The starting design was a 115-residue nanobody against a sequence from Pseudomonas valyl-tRNA synthetase. All structures and effects described here come from a structural model, so they are plausible predictions that no measurement has checked.

Target: MRKTWIALIPLVVAGIAHSAQAKELASNDQYMCSWGAGTAARAQELKLSGVSLYAARQKIQVYKFAKSWMRMMALGITEQTYDSPSRLKPTAVRQSFYEDCVRYKLARK

Starting binder: QLQLVESGGGLVQAGGSMRLSCAASRNIGDYIVGWHRQAPGKQRELVAKIMFAIVLYADSVKGRFTISRDNTKNTVYLQMNSLKVEDTAVYYCAAEDEDTDELYWGQGTQVTVSS

In silico complex, binder last:
């Protein structure tokens, strides 16, 4: 009774690993994404604590901002956070915002 | 040098709709882009701003106006619905460099809302 020989596949597989080129954010983009993430987390913290959107806008506006546009972005982040039905912990909101920001910054170039 | 050109303005009846376009001379993904307007005898005011995926509106236009960005076309849009006579102004596109605060303006486009 003759059975087929199973040929051993050569141990060496000539695989070319295509690693995606790792993009590195510039330090100013890293700062902006971290700052935006912190702002979103603060807004979520206020929302979960029962602070009204109106009061949250007042609280955000007393922060010292390095750039004039950052105040407006902080207001926009706060409004978007309050418009979301999400009850996620502020730390989860921070991480999600940061990841989305990094993805945008790397992709827009 | 970044150049901005607005288009889409004109005459429209109250309650009507209009879309403004702001075409940039190069990629604007690194810019904070917005629409401002100036009515006769008034100071220029912010209408809408887009920063990353974050948008901000003047209270007077919330729910009626929508800003959007298409980075593949280097263009920012302002969709204006439920237009009021009070929306009559010259509308300017503005782009701000996040890092330098350098600010670039278009020439403006007239929007006239008739009753």
């Amino acid at each position: 009774m003759r059975k087929t020989w199973i040929a051993l596949i050569p141990l060496v597989v000539a695989g070319i690993a295509h690693s995606a080129q790792a993009k590195e954010l510039a330090s100013n983009d890293q700062y902006m994404c971290s700052w935006g993430a912190g702002t979103a987390a603060r807004a979520q913290e206020l929302k979960l604590s029962g602070v009204s959107l109106y009061a949250a806008r007042q609280k955000i506006q007393v922060y010292k901002f390095a750039k004039s546009w950052m105040r407006m972005m902080a207001l926009g982040i706060t409004e978007q956070t309050y418009d979301s039905p999400s009850r996620l912990k502020p730390t989860a909101v921070r991480q999600s915002f940061y990841e989305d920001c990094v993805r945008y910054k790397l992709a827009r170039k | 040098q970044l150049q901005l050109v607005e288009s889409g303005g004109g005459l429209v009846q109250a309650g009507g709709s209009m879309r403004l376009s702001c075409a940039a001379s190069r990629n604007i993904g690194d810019y904070i882009v917005g629409w401002h307007r100036q009515a006769p005898g008034k100071q220029r005011e912010l209408v809408a701003k887009i920063m990353f995926a974050i948008v901000l509106y003047a209270d007077s236009v919330k729910g009626r106006f929508t800003i959007s960005r298409d980075n593949t076309k280097n263009t920012v849009y302002l969709q204006m619905n439920s237009l009021k006579v009070e929306d009559t102004a010259v509308y300017y596109c503005a782009a701000e460099d996040e890092d330098t605060d350098e600010l670039y303006w278009g020439q403006g486009t007239q929007v006239t809302v008739s009753s």

Residues are numbered sequentially along each chain, not by an antibody scheme. The binder sat on a mostly helical surface. Its CDR2 lay across the hydrophobic target residues M72, M73, L75, I77 and F97. CDR1 reached target Y104 and R108, while CDR3 met target W69 and the loop residue K67. Each mutant was compared with its parent, the best design up to that point.

## Mutant 1: D101E

Binder D101, in CDR3, formed a salt bridge with target K67. The predicted verdict on D101E was a gain. The glutamate rested against K67 and hydrogen-bonded to both the backbone and side chain of target S68, probably thanks to the reach of its extra methylene. This mutant became the parent.

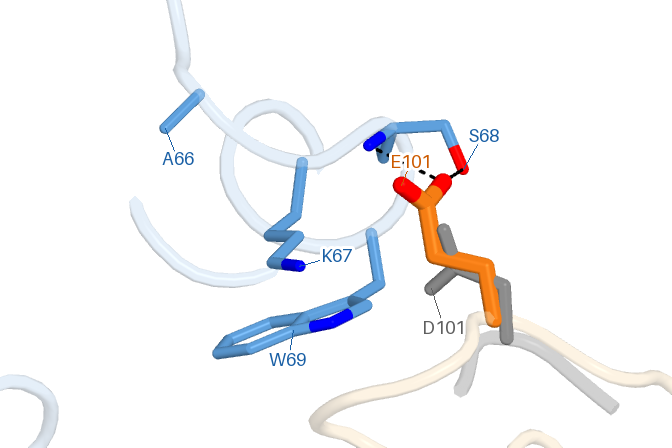
D101E is shown with the old side chain in gray, the new one in orange, and target A66, K67, S68 and W69 in blue. Dashes in these pictures mark polar contacts in a single prediction; a bond that most other predictions lack is treated as absent in the text.

## Mutant 2: E96Y

In the parent's CDR3, E96 hydrogen-bonded to target S68 and lay against W69. What E96Y produced was far weaker predicted binding. The model could not place the mutant reliably, leaving no contacts to interpret, though a rigid ring may fit poorly here.

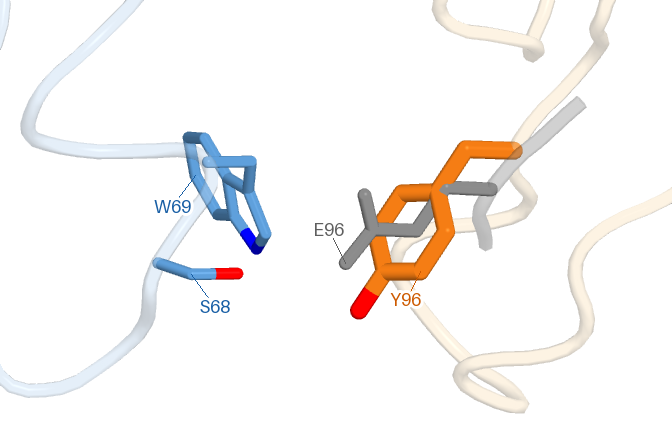
E96Y is shown beside target S68 and W69.

## Mutant 3: F52N

Binder F52, in CDR2, touched target F97, D100, C101 and Y104. The computed verdict on F52N was essentially unchanged binding, and the parent stayed. Asparagine kept only Y104, adding a hydrogen bond to it from the backbone, which may have offset the lost packing.

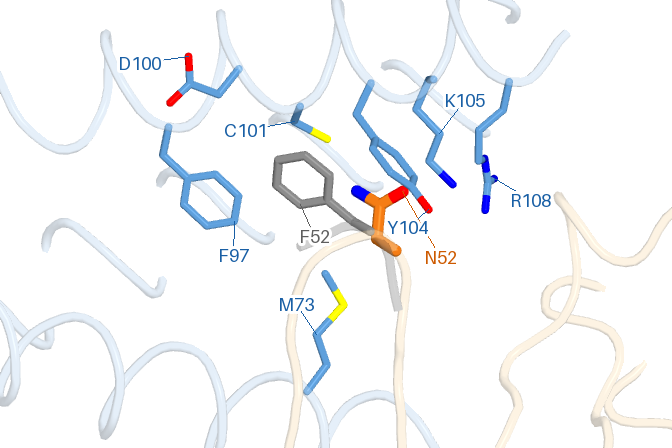
F52N is shown with target residues including F97, D100, C101 and Y104.

## Mutant 4: M51L

The CDR2 residue M51 lay against target W69 and M73. Given M51L, the binder was expected to bind about as well as before. Leucine kept both contacts and added target M32, suggesting that a similarly sized hydrophobic residue could do the same job. The mutation was not kept.

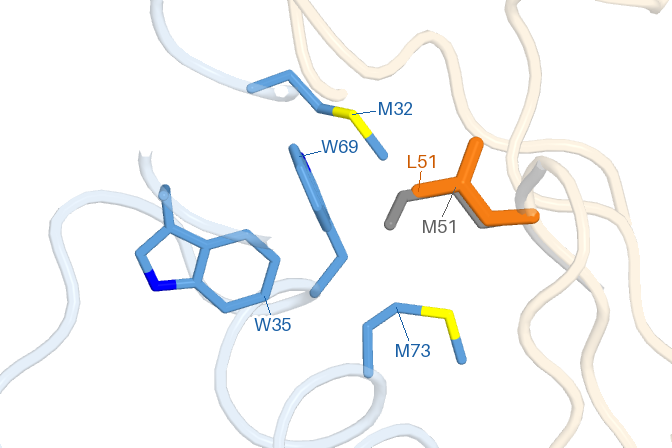
M51L appears among target M32, W35, W69 and M73.

## Mutant 5: D30G

Binder D30, in CDR1, formed salt bridges with target K105 and R108, although it also sat near the like-charged target D29. As a variant of the parent, D30G was a weaker binder in the model. Glycine only grazed R108, and losing the salt bridges apparently outweighed any relief from repulsion.

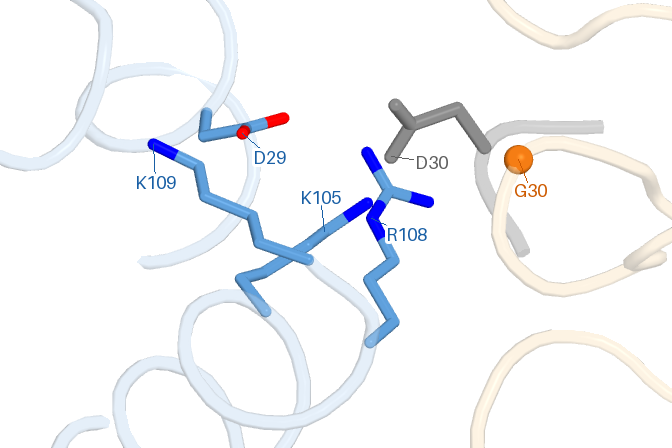
D30G is shown with target D29, K105, R108 and K109.

## Mutant 6: I54W

In CDR2, I54 nestled against target M73, G76, I77 and F97. The I54W mutant was predicted to bind far more weakly than the parent. Tryptophan traded target G76 for G36 and kept the others. That exchange hardly explains so large a loss, but the bulky ring may have prevented close seating against the helix.

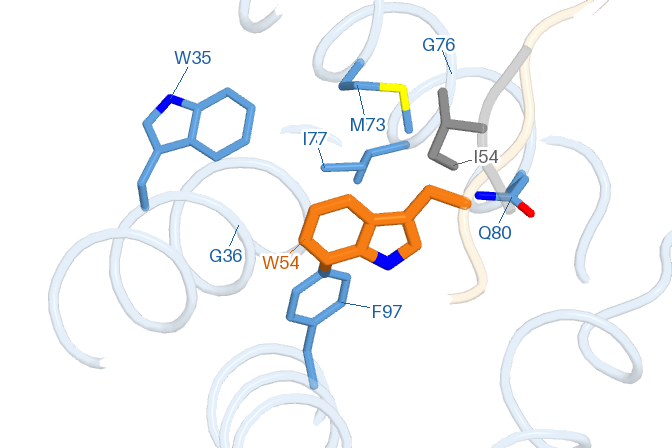
I54W is shown with target residues including G36, M73, G76, I77 and F97.

## Mutant 7: E101Y

Binder E101 held target K67 and S68 through packing and hydrogen bonds. For E101Y, the computed verdict was a large loss. No dependable pose emerged. Tyrosine presumably could reproduce neither glutamate's hydrogen bonds nor the earlier aspartate's salt bridge.

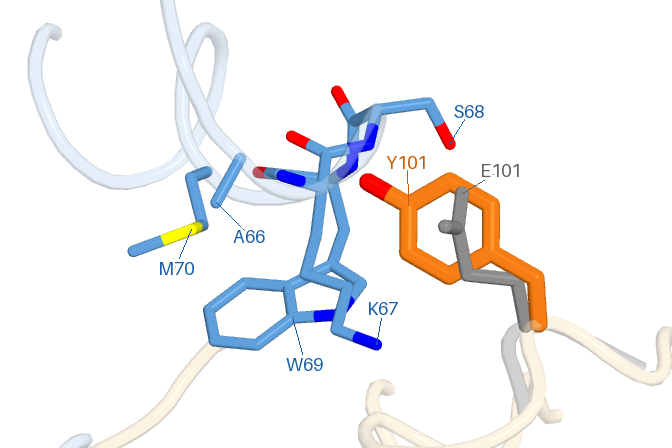
E101Y is laid onto the earlier design's pose, beside target A66 through M70.

## Mutant 8: E98I

Binder E98, in CDR3, touched target W69, bonded to it through the backbone, and formed a salt bridge with target K105 close to the acidic D29. What E98I produced was tighter predicted binding. Isoleucine packed against target M32 and W69. Adding hydrophobic contact and removing a charge near D29 probably more than repaid the lost polar bonds. The parent became D101E/E98I.

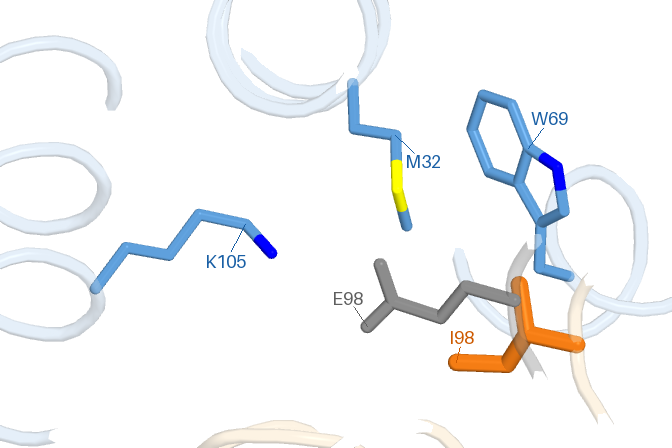
E98I appears with target M32, W69 and K105.

## Mutant 9: E96H

In the new parent, binder E96 retained only its hydrogen bond to target S68. The verdict on E96H was reduced binding in the model. Histidine scarcely reached S68, so the missing bond may have contributed.

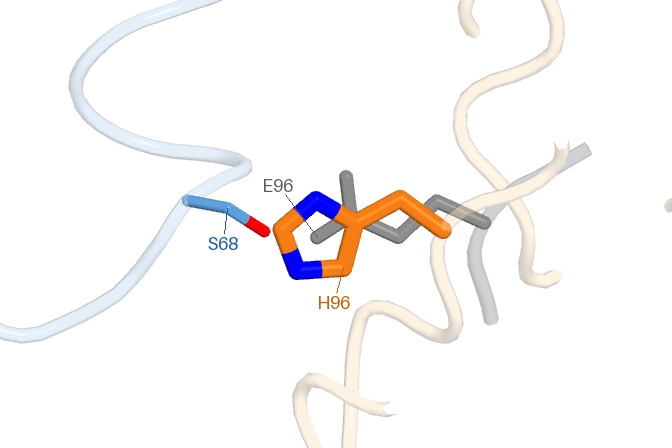
E96H is shown next to target S68.

## Mutant 10: E96R

This mutation replaced the same binder glutamate, the partner of target S68, with an oppositely charged residue. Given E96R, the binder was expected to bind much as before, and the parent stayed. Arginine also made little contact with S68, so that hydrogen bond was not indispensable. A long, flexible side chain may matter more here than charge.

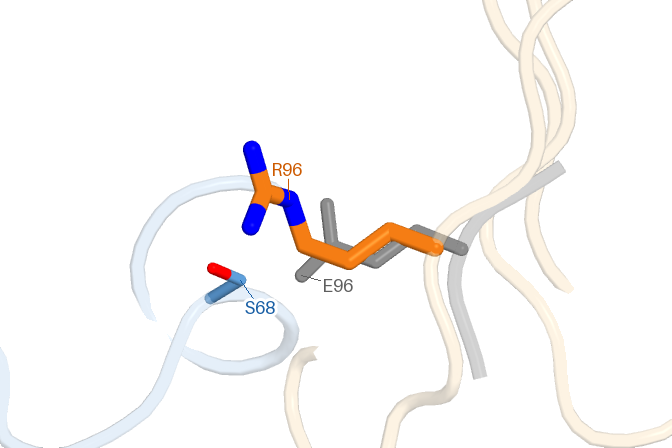
E96R is shown next to target S68.

## Mutant 11: L56Q

Binder L56, in CDR2, rested on target M72 and L75. Relative to the parent, L56Q was a weaker predicted binder. Glutamine kept L75 but lost M72, and binder I54 lost target M73. A polar amide was probably a poor match for this greasy patch.

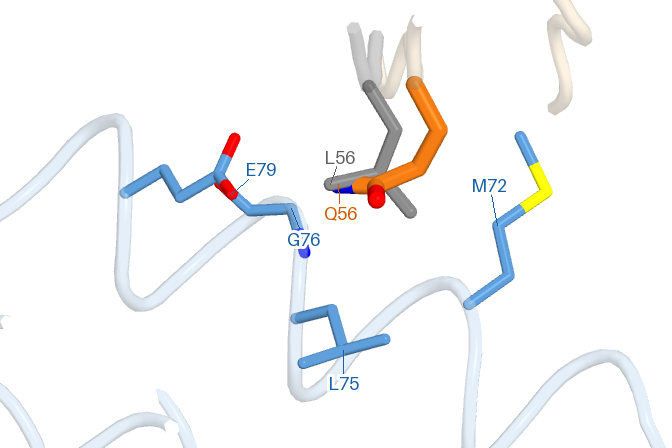
L56Q appears with target M72, L75, G76 and E79.

## Mutant 12: F52T

In this parent, binder F52 contacted target M32, M73, Y104 and K105. The F52T mutant was predicted to bind far more weakly, and its placement was uncertain. Since asparagine had been tolerated, albeit in an earlier parent, threonine's branching near the backbone is a likelier cause than loss of the ring alone.

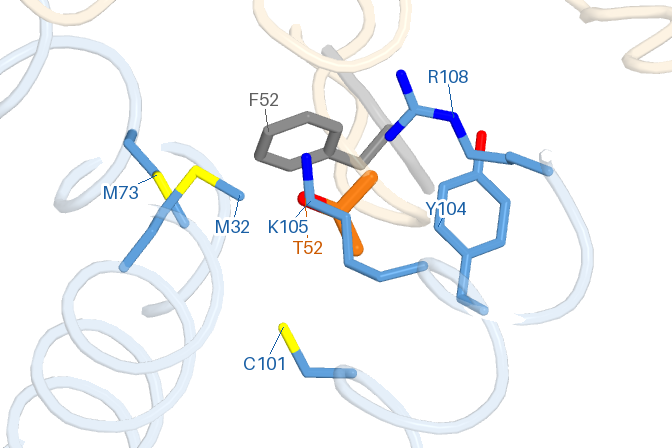
F52T is shown with target residues including M32, M73, Y104 and K105.

## Mutant 13: L56Y

L56Y put an aromatic ring where the binder's leucine met target M72 and L75. The modelled verdict was a large loss. Tyrosine kept both contacts, but among other shifts, binder I32 and M51 lost target M72, and binder E101 lost a hydrogen bond to target S68. The larger residue may have nudged the whole interface out of position.

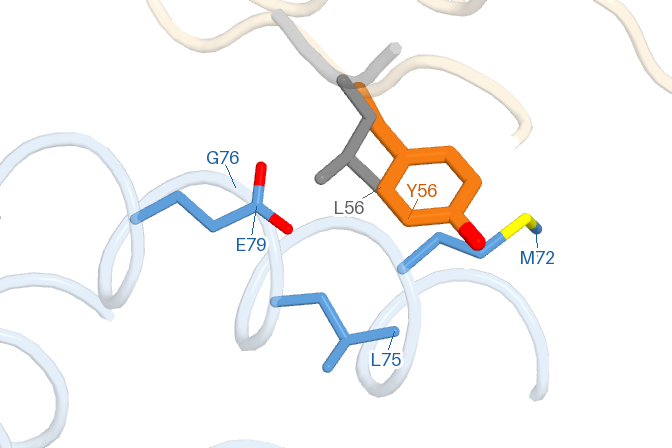
L56Y appears with target M72, L75, G76 and E79.

## Mutant 14: E96D

E96D shortened the binder side chain that bonded to target S68 while preserving its charge. What it produced was far weaker computed binding, with no trustworthy pose. Together with the tolerated arginine, this suggested that length and flexibility counted for more than charge.

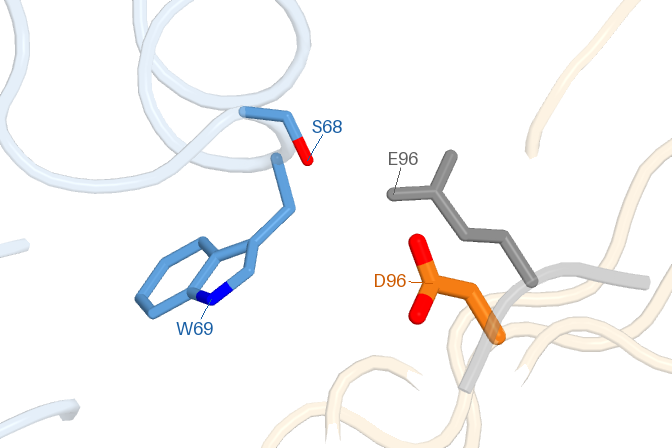
E96D is shown beside target S68 and W69.

## Mutant 15: F52M

F52M replaced the binder ring lying against target M32, M73, Y104 and K105. The predicted verdict was improved binding. Methionine settled against target M73, C101 and Y104. Its flexible, unbranched hydrophobic chain plausibly fitted between the helices better than the other residues tried. The mutation joined the parent.

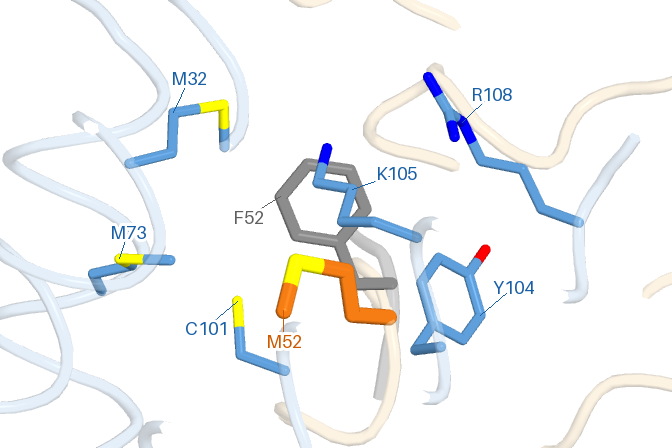
F52M is shown with target residues including M73, C101 and Y104.

## Mutant 16: I50G

Binder I50, in CDR2, only brushed target M72. As a variant of the parent, I50G was a weaker binder by prediction. Glycine was similarly peripheral, but binder G29 lost its hydrogen bond to target Y104, and binder D30 lost its salt bridge to target K105 and its packing against R108. The isoleucine may therefore support the binder's own loops.

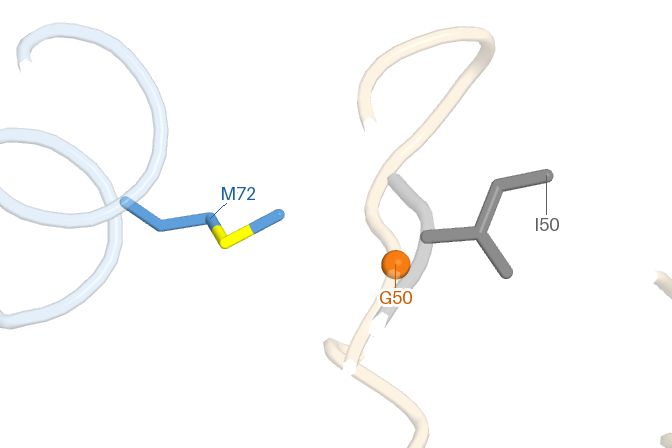
I50G is shown near target M72.

## Mutant 17: V55I

The CDR2 residue V55 made only glancing contact with target M72, G76 and Q80. The V55I mutant was expected to bind on par with the parent and was not kept. Isoleucine remained just as marginal, so its extra carbon probably had little to engage.

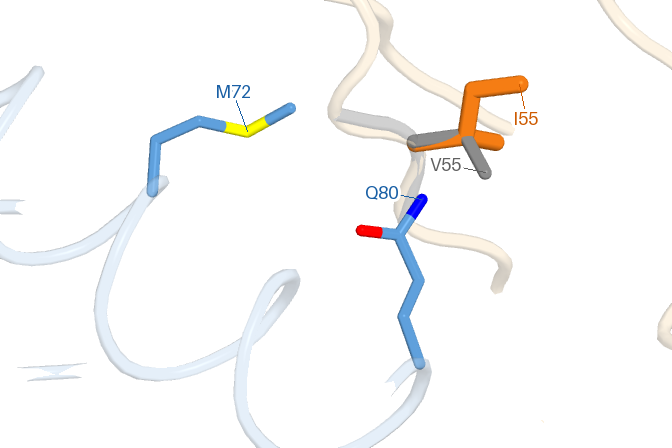
V55I appears with target M72 and Q80.

## The final design

The best design was D101E/E98I/F52M. It was predicted to bind far better than the start, with a confidently modelled interface.

Final binder: QLQLVESGGGLVQAGGSMRLSCAASRNIGDYIVGWHRQAPGKQRELVAKIMMAIVLYADSVKGRFTISRDNTKNTVYLQMNSLKVEDTAVYYCAAEDIDTEELYWGQGTQVTVSS

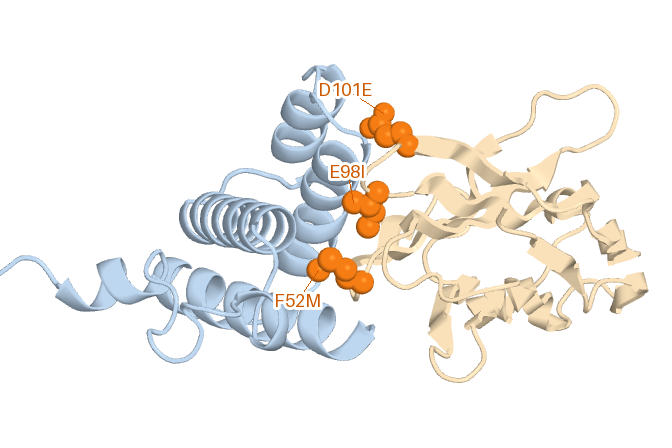
The final complex is shown with the target in pale blue, the binder in pale orange, and the D101E/E98I/F52M side chains as orange spheres.

## What this target wants

The predictions favored a hydrophobic center built from medium-sized side chains. Binder M51 (or leucine), I54 and L56 covered the target helix from W69 to I77. Methionine was the best residue tried at binder position 52, against target M73, C101 and Y104, and isoleucine outdid glutamate at binder position 98, against target M32 and W69.

Around that center, the model favored acidic residues with specific partners: binder D30 for target K105 and R108, and binder E101 for target K67 and S68. Binder position 96 did best with a long, flexible side chain, either glutamate or arginine, while position 55 accepted valine or isoleucine.

The predictions argued against large aromatics at binder positions 54, 56, 96 and 101, threonine at 52, glutamine at 56, and aspartate or histidine at 96. They also disfavored glycine at 30 and at 50, even though the latter hardly met the target.